A binding site built mostly from loops poses a chemical problem: exposed backbone groups, which water solvates well, lie among oily side chains, and a binder must accommodate both. The target here is a TlpA family protein disulfide reductase from Gammaproteobacteria. All the complexes are modeled and all binding outcomes are predicted from them, not measured.

Target sequence: MVTFKNCKALCVTIAFVAAISSCDSASTGNSAVHGPQFGQQLNAQGINALGDTVSLADFAGRPVWVDYAAEWCAACTPQSATIHSLSSAYKGDVVFVTVMTSEPAGFGHPATQATAQRWAERTSLDPARVVTADFSSMTLPQHALFAPDGTEIFRHTGSLSAAEIRAALKRL

Starting minibinder, 64 residues: QIPFEEFTPRQLSDQKSNFEEMLELLREKLEDNPDMSEEERQFYEQRREIVIENLQRVLEVMAQ

A model of the two together, with the target as the first chain:
Amino acid sequence: MVTFKNCKALCVTIAFVAAISSCDSASTGNSAVHGPQFGQQLNAQGINALGDTVSLADFAGRPVWVDYAAEWCAACTPQSATIHSLSSAYKGDVVFVTVMTSEPAGFGHPATQATAQRWAERTSLDPARVVTADFSSMTLPQHALFAPDGTEIFRHTGSLSAAEIRAALKRL
Amino acid sequence: QIPFEEFTPRQLSDQKSNFEEMLELLREKLEDNPDMSEEERQFYEQRREIVIENLQRVLEVMAQ
């Protein structure tokens, strides 16, 4: 008898199976739906302004507030001043991270480490916490709050006042 | 579809300002780079159309 092939696991028999082969089948299972967003999947990664790889798993055990921004986003500059002030006020209690988009929503150019560097310098945010990642949106700023176990417990599109962010933090 | 009808007036104003800025940047990109490849030009033109549609939707909601 010879062989076969097979392929690919699943693949092997008959039917159609087609799926059968999905060789990785499930198409790779576990894939993100609209591209990875920082914090929606523990293994989603980005590069911060210092050049280090960052993911939500790095902050396990601590609540994380993420704001999402871009250099083309006129509303994001005043929002970052609010985030800066709150990151200082909640130091030790909540980690604040800013994600620069790689969304082609206007220009098609992904955010790079240089994008995060310019944003951190412009806003005075901690460069270790300004991150580029594969994230897409045409509506910014956005916010998400992740509980210490990584669960997303709040999400909002648009700017928020400091009082509104403090109110959302009470969900912890 | 972005649910602009659920946005507060401040949130709508944020998006209006963002879409207006995007349109200006897209206008500059398309006008200032006449040697842009056809593929890249089509990408920015499609993006411009999407931004115009979203800006129109924001303005319609703000007028209600």

Initially, the binder's first helix runs past target Trp72, Leu140 and Ser159, while its second lies against the loop around target Ala105. Each variant is made from the best design so far, called the template.

## Variant 1

How would binding shift if the binder took on K29E, E40D and R47N?

Result: It would probably strengthen, and this becomes the template. In helix 2, Arg47 rests against target Ala105 and Gly106, whereas Asn47 contacts target Phe107 and hydrogen-bonds to its backbone. Glu29 in helix 1 newly reaches target Ala105, and position 40 stays out of contact. A short amide suits exposed backbone, but with three mutations and a shifted pose, the credit cannot be assigned.

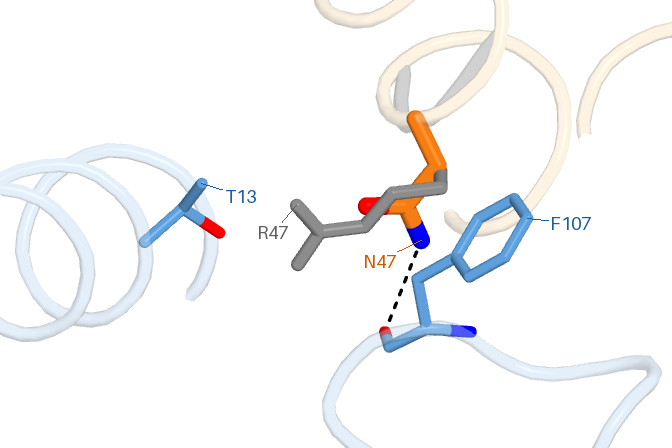
R47N near target Phe107, with the old side chain gray, the new one orange and target residues blue. These views use one predicted model apiece and draw its polar contacts as dashes; the text goes by what most predictions agree on, which may be fewer bonds.

## Variant 2

What does I2Y do to recognition of the target?

Result: Predicted recognition suffers greatly. Ile2, in the binder's opening loop, touches target Val17 and Thr139. Tyrosine touches target Met138 and Thr139 instead, and the binder moves, perhaps to accommodate the larger ring.

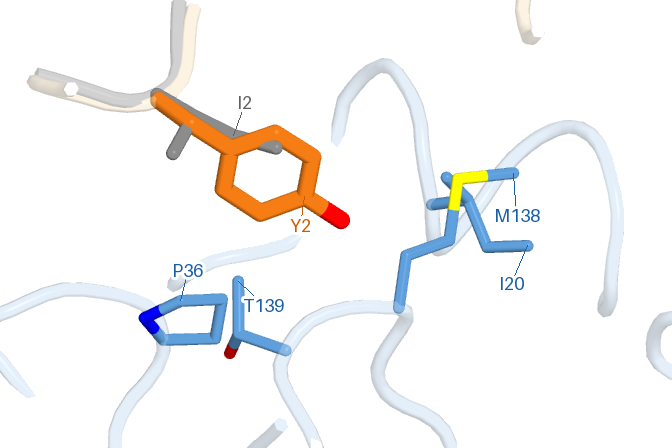
I2Y beside target Met138 and Thr139.

## Variant 3

Say we introduce Q15E: gain, loss, or no real change?

Result: A large predicted loss. Gln15 in helix 1 lies against target Thr139 and hydrogen-bonds to the backbone of Leu140. With glutamate, the binder cannot be placed reliably. Glutamate has a similar shape but is charged and cannot donate a hydrogen bond, either of which could explain the loss.

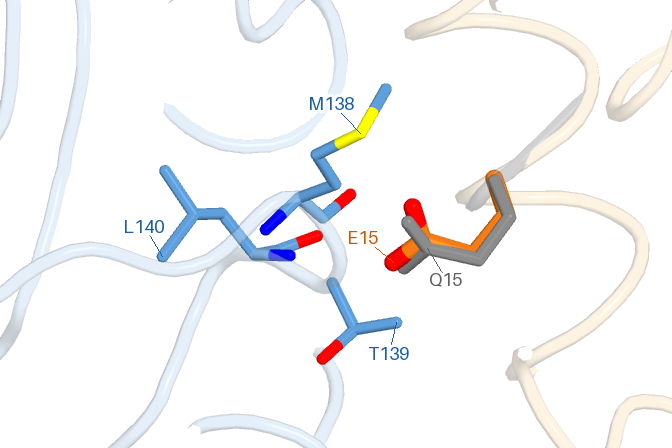
Q15E overlaid on the template's pose, near target Thr139 and Leu140.

## Variant 4

Could E6A, F7A and D14V cost the binder some of its grip?

Result: Yes, the modeled grip loosens sharply, leaving no dependable complex. In the template, Asp14 of helix 1 touches target Ala75 and hydrogen-bonds to the side chain and backbone of target Ser159, bonds that valine's side chain cannot make. In the opening loop, Phe7 covers target Thr139, while Glu6 has no lasting partner. Losing Asp14 or Phe7 is the likelier cause.

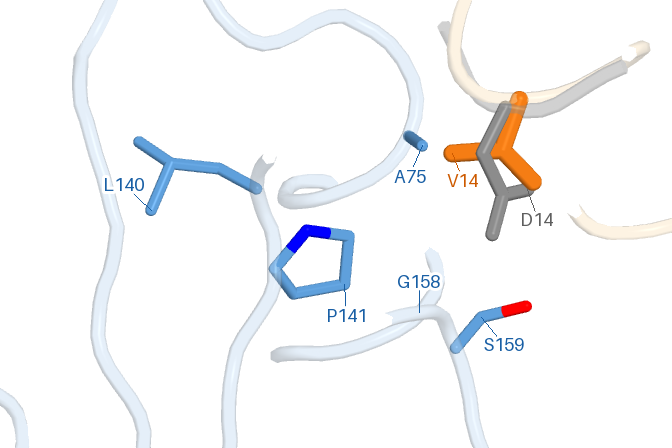
D14V overlaid on the template's pose, near target Ala75 and Ser159.

## Variant 5

How would binding respond to S17F, E21S and L25K in helix 1?

Result: It would likely weaken. Phe17 settles on target Ala74 and Ala75, where serine only grazes Ala74. However, the pose changes, and binder positions 18, 21 and 25 all lose their packing against target Trp72. Uncovering that broad ring may cost more than the new contact returns.

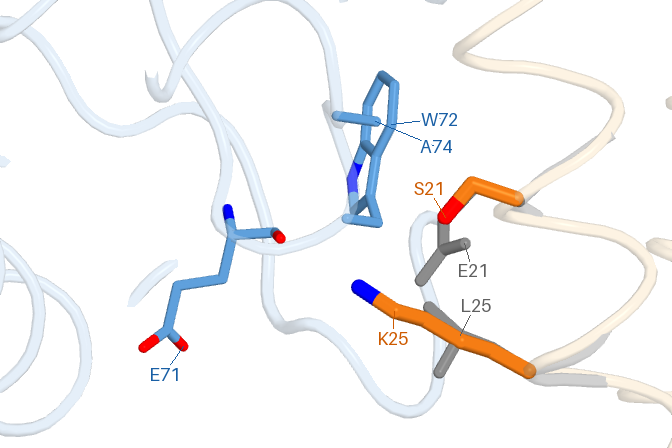
L25K and E21S beside target Glu71, Trp72 and Ala74.

## Variant 6

How do Q1Y and L25F affect recognition?

Result: Recognition is predicted to suffer badly, and no convincing pose emerges. In the template, Gln1 merely brushes target Ser21, while Leu25 sits against target Trp72. A rigid phenyl ring may fit poorly there, though the two mutations are not separated.

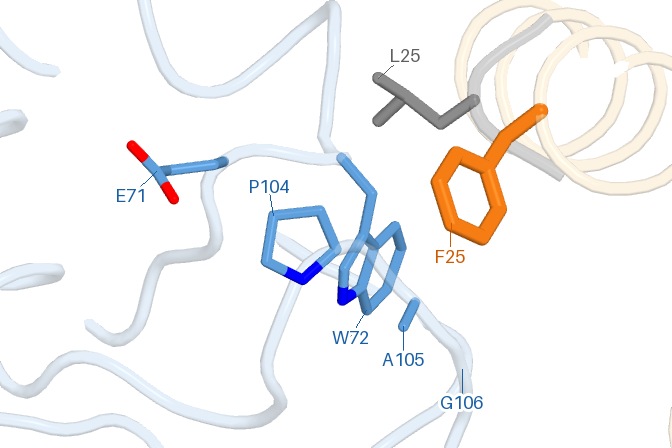
L25F among target Trp72, Pro104 and Ala105.

## Variant 7

Suppose we make E21I alone: does binding gain, lose or hold steady?

Result: A predicted loss. Isoleucine keeps glutamate's contact with target Trp72 and adds Ala74. Elsewhere, binder Gln11 and Val51 gain contacts, but Asp14 and Asn18 lose hydrogen bonds to the backbone of target Ser159 and Ala75, respectively. Extra local packing seems to come at the expense of polar contacts along the helix.

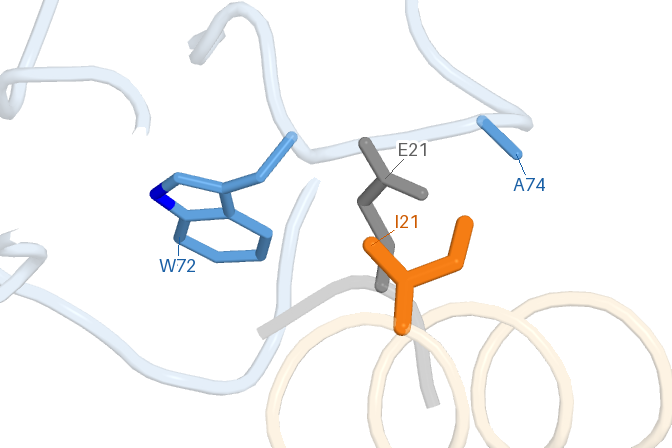
E21I beside target Trp72 and Ala74.

## Variant 8

Might I2R loosen the binder's hold?

Result: Yes, the predicted hold is far weaker. Isoleucine's contacts with target Val17 and Thr139 give way to an uncertain placement of the whole binder. A long, charged side chain is probably ill suited to this largely nonpolar spot.

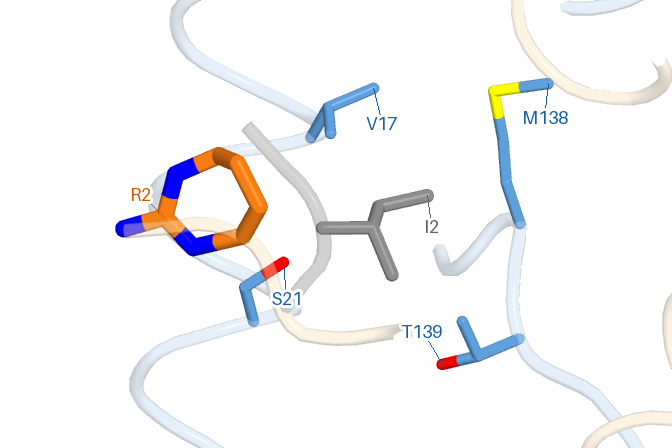
I2R overlaid on the template's pose, near target Val17, Met138 and Thr139.

## Variant 9

What would happen to binding with Q15E and E21I together?

Result: It would probably weaken greatly. No trustworthy pose remains to preserve Gln15's bond to target Leu140 or Glu21's contact with target Trp72. Each mutation is unfavorable alone, and neither rescues the other.

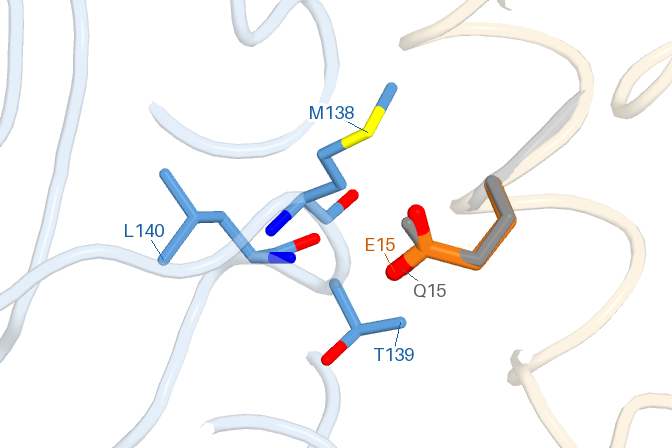
Q15E overlaid on the template's pose, beside target Met138, Thr139 and Leu140.

## Variant 10

How well is the target recognized after R10M, E21Q and Y44S?

Result: Far less well, by prediction, with the binder's position unresolved. Methionine cannot keep the salt bridge from Arg10 in helix 1 to target Glu164. Serine removes the helix 2 ring that lies on target Ala105 and His109, and Gln21 alters a neighbor of target Trp72. Any of these could contribute.

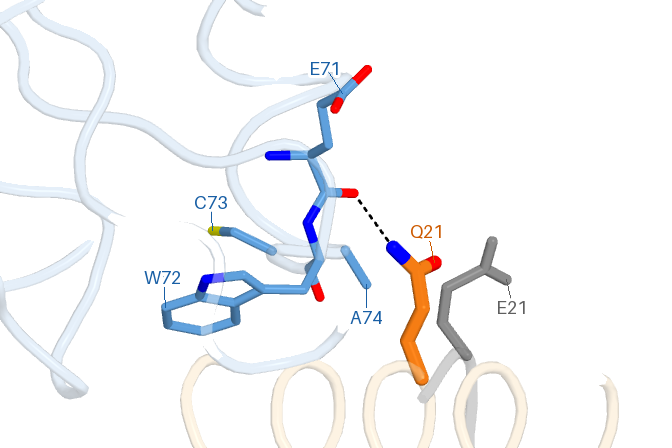
E21Q near target Trp72 and Ala74.

## Variant 11

Say we engineer in Q46R: gain, loss, or much the same?

Result: A predicted gain, and Arg46 joins the template. Neither glutamine nor arginine at this helix 2 position touches the target consistently, so the contacts do not explain the improvement.

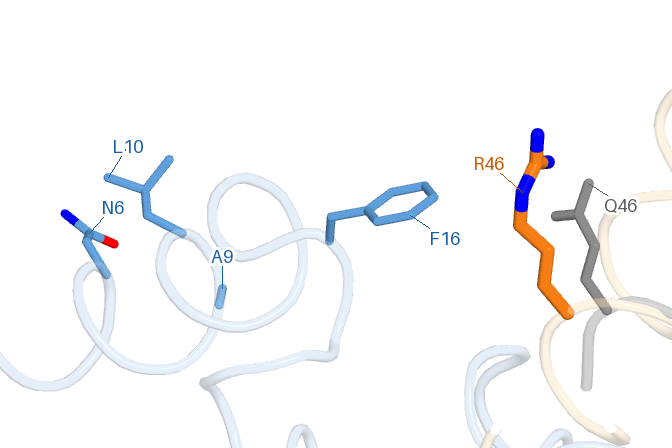
Q46R with target Asn6, Ala9, Leu10 and Phe16.

## Variant 12

Could E21Y and M22L cost the binder some grip?

Result: No, the modeled grip tightens, and both are carried forward. Tyr21 spans target Trp72 and Ala74, where glutamate meets only Trp72. Leu22 retains methionine's contacts with target Trp72 and Phe107, and the binder resettles, bringing Ile2 and Asn54 onto target Met138. Since Ile21 reaches the same partners as tyrosine yet fares worse, the benefit may lie in the ring, in Leu22 or in the new pose.

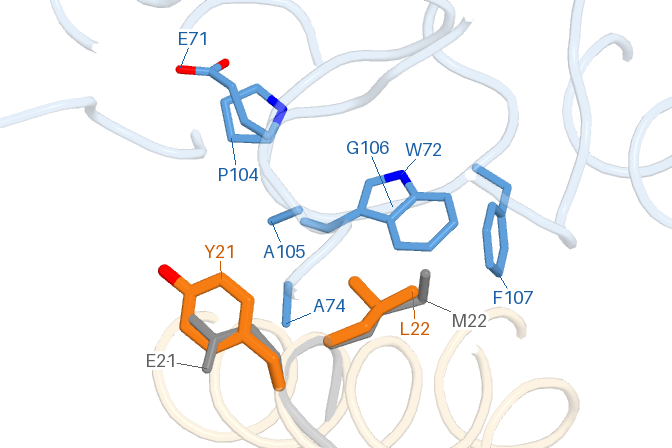
M22L and E21Y near target Trp72, Ala74 and Phe107.

## Variant 13

How would binding shift with Q1G, F4Y and F43Y?

Result: It would probably strengthen, and all three enter the template. Phe43 in helix 2 leans on target Phe107 and His109. In an adjusted pose, Tyr43 lies against target Gly108 and His109 and hydrogen-bonds to their backbone. Its hydroxyl is a plausible contributor, as binder positions 1 and 4 make no steady contact, but it is not tested alone.

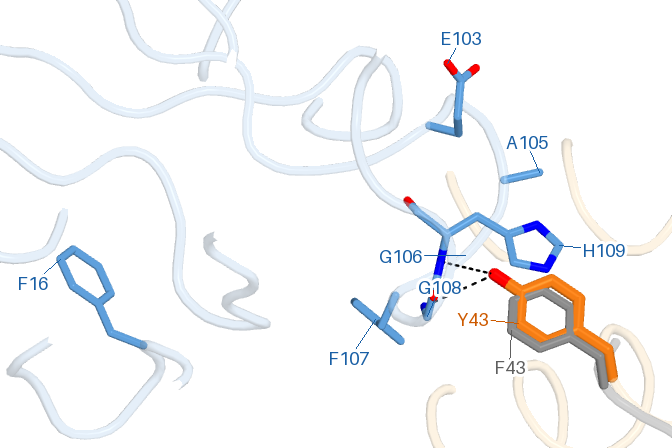
F43Y beside target Phe107, Gly108 and His109.

## Variant 14

What effect do I2A, F7Y and N18D have on recognition?

Result: Predicted recognition falls steeply, and the model finds no reliable arrangement. In the template, Asn18 of helix 1 nestles against target Trp72 and Cys73 and bonds to the backbone of Ala74, Ala75 and Leu140. Aspartate would replace its donor group with a charge. The loop mutations also alter side chains touching target Thr139, so the blame may be shared.

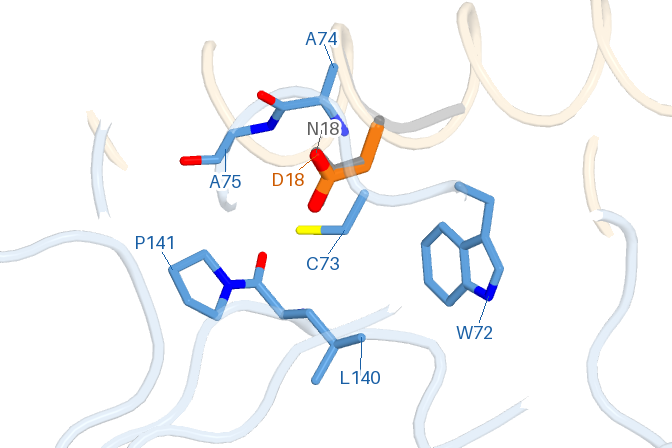
N18D overlaid on the template's pose, among target Cys73, Ala74, Ala75 and Leu140.

## Variant 15

With L25H, should we expect a gain, a loss or no real change?

Result: A predicted loss. Leu25 presses on target Trp72, whereas histidine only skims target Ala105, and binder Leu22 loses its own contact with that alanine. The more polar ring appears a poor substitute for aliphatic packing.

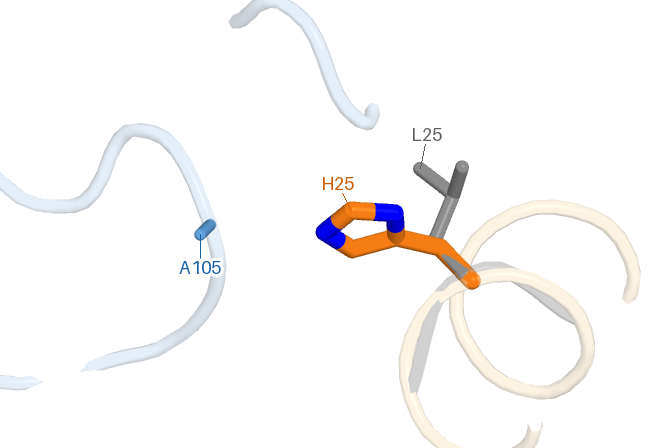
L25H near target Ala105.

## Variant 16

Could I2Q, L26Y and N47L weaken the grip?

Result: Yes, the computed grip loosens greatly. Gln2 keeps isoleucine's partners, while position 26 in helix 1 moves from target Ala105 to Pro104. Leu47 touches target Pro104 and Phe107 but lacks asparagine's backbone bond. As the pose changes, binder Leu22 and Val51 leave target Phe107, and Tyr43 stops packing against target His109, suggesting a poorer fit across this loop.

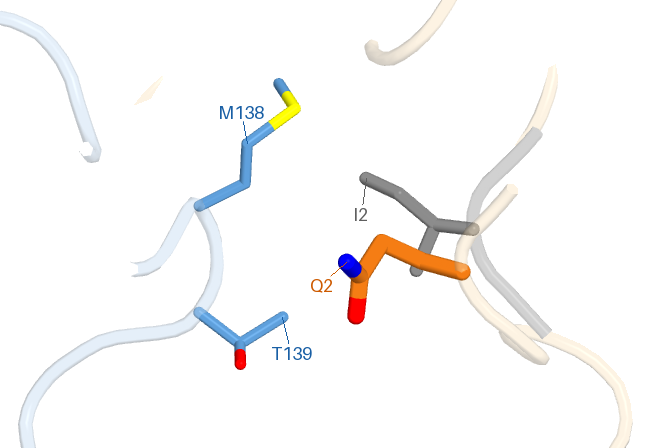
I2Q beside target Met138 and Thr139.

## Variant 17

Where would Q11E, Q15N and L22I take binding?

Result: It would likely weaken severely, with no credible pose. In helix 1 of the template, Gln11 and Gln15 bond to the backbone of target Thr157 and Leu140, and Leu22 fits among target Trp72, Ala105 and Phe107. These mutations look conservative, but they change charge, reach and branching, any of which may matter.

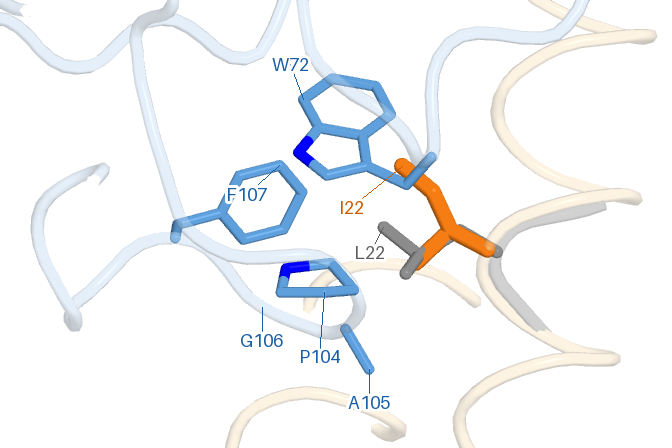
L22I overlaid on the template's pose, among target Trp72, Ala105 and Phe107.

## Variant 18

How does recognition fare with R10Q and Y21A?

Result: It is expected to suffer heavily. Neutral Gln10 loses the salt bridge to target Glu164, and Ala21 scarcely reaches target Trp72 and Ala74, which tyrosine covers. Both losses are plausible causes.

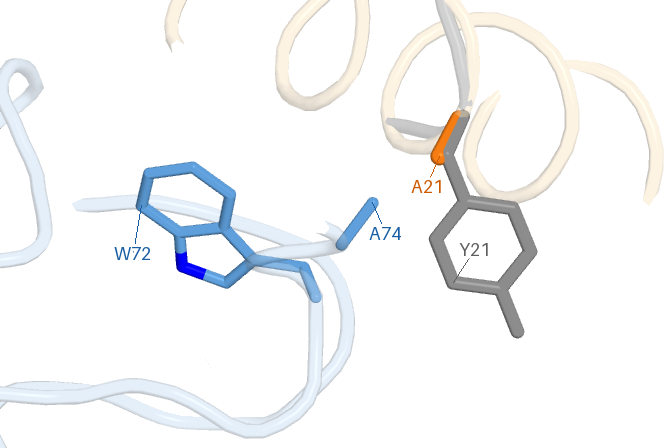
Y21A beside target Trp72 and Ala74.

## Variant 19

Say we combine L26A, I50T and V51I: gain, loss or neither?

Result: A large predicted loss. In helix 2, positions 50 and 51 still touch target Met138 and Phe107, respectively, while position 26 switches from target Ala105 to Phe107. The repositioned binder adds Tyr44 against that ring, but its Ile2, Tyr21 and Leu22 part from target Met138, Ala74 and Ala105, respectively. Trimming hydrophobic side chains may disturb how both helices sit.

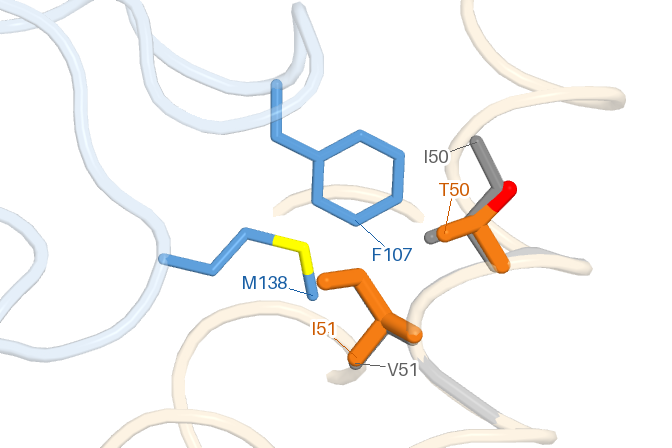
I50T and V51I near target Phe107 and Met138.

## The resulting design

The best design overall is variant 13, predicted to bind far better than the start. It carries Q1G, F4Y, E21Y, M22L, K29E, E40D, F43Y, Q46R and R47N.

Final sequence: GIPYEEFTPRQLSDQKSNFEYLLELLREELEDNPDMSEEDRQYYERNREIVIENLQRVLEVMAQ

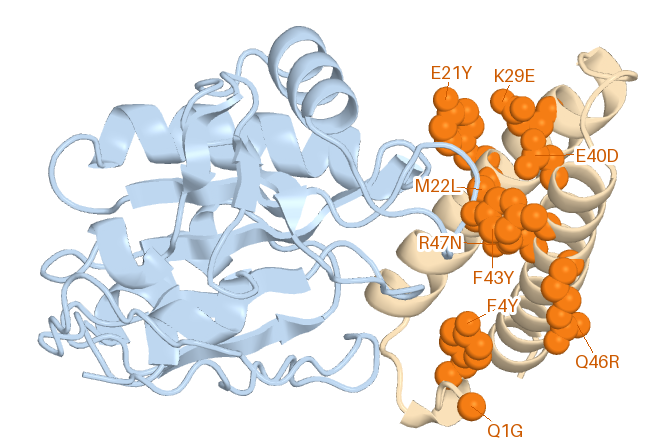
The final complex, with the target pale blue, the binder pale orange and side chains that differ from the start as orange spheres.

## What this target wants

The predictions favor a polar stretch of binder helix 1 matched to the target's exposed backbone: Gln11 at Thr157, Asp14 at Ser159, Gln15 at Leu140, and Asn18 at Ala74, Ala75 and Leu140. Binder Arg10 adds a positive charge opposite target Glu164. The evidence is clearest for Gln15, since the others change only in combination.

Further along, they favor an aromatic Tyr21 with aliphatic Leu22 and Leu25 around target Trp72. In helix 2, Tyr43 and Asn47 offer hydrogen bonds to the target backbone from Phe107 to His109. Nonpolar binder residues Ile2, Phe7, Leu26, Ile50 and Val51 complete the cover over target Ala105, Phe107, Met138 and Thr139.

On the binder, the predictions argue against a negative charge at position 15, tyrosine or arginine at 2, isoleucine at 21 and histidine at 25. More tentatively, they disfavor shrinking the hydrophobic side chains at the interface, or adding packing at the cost of hydrogen bonds to the target's backbone.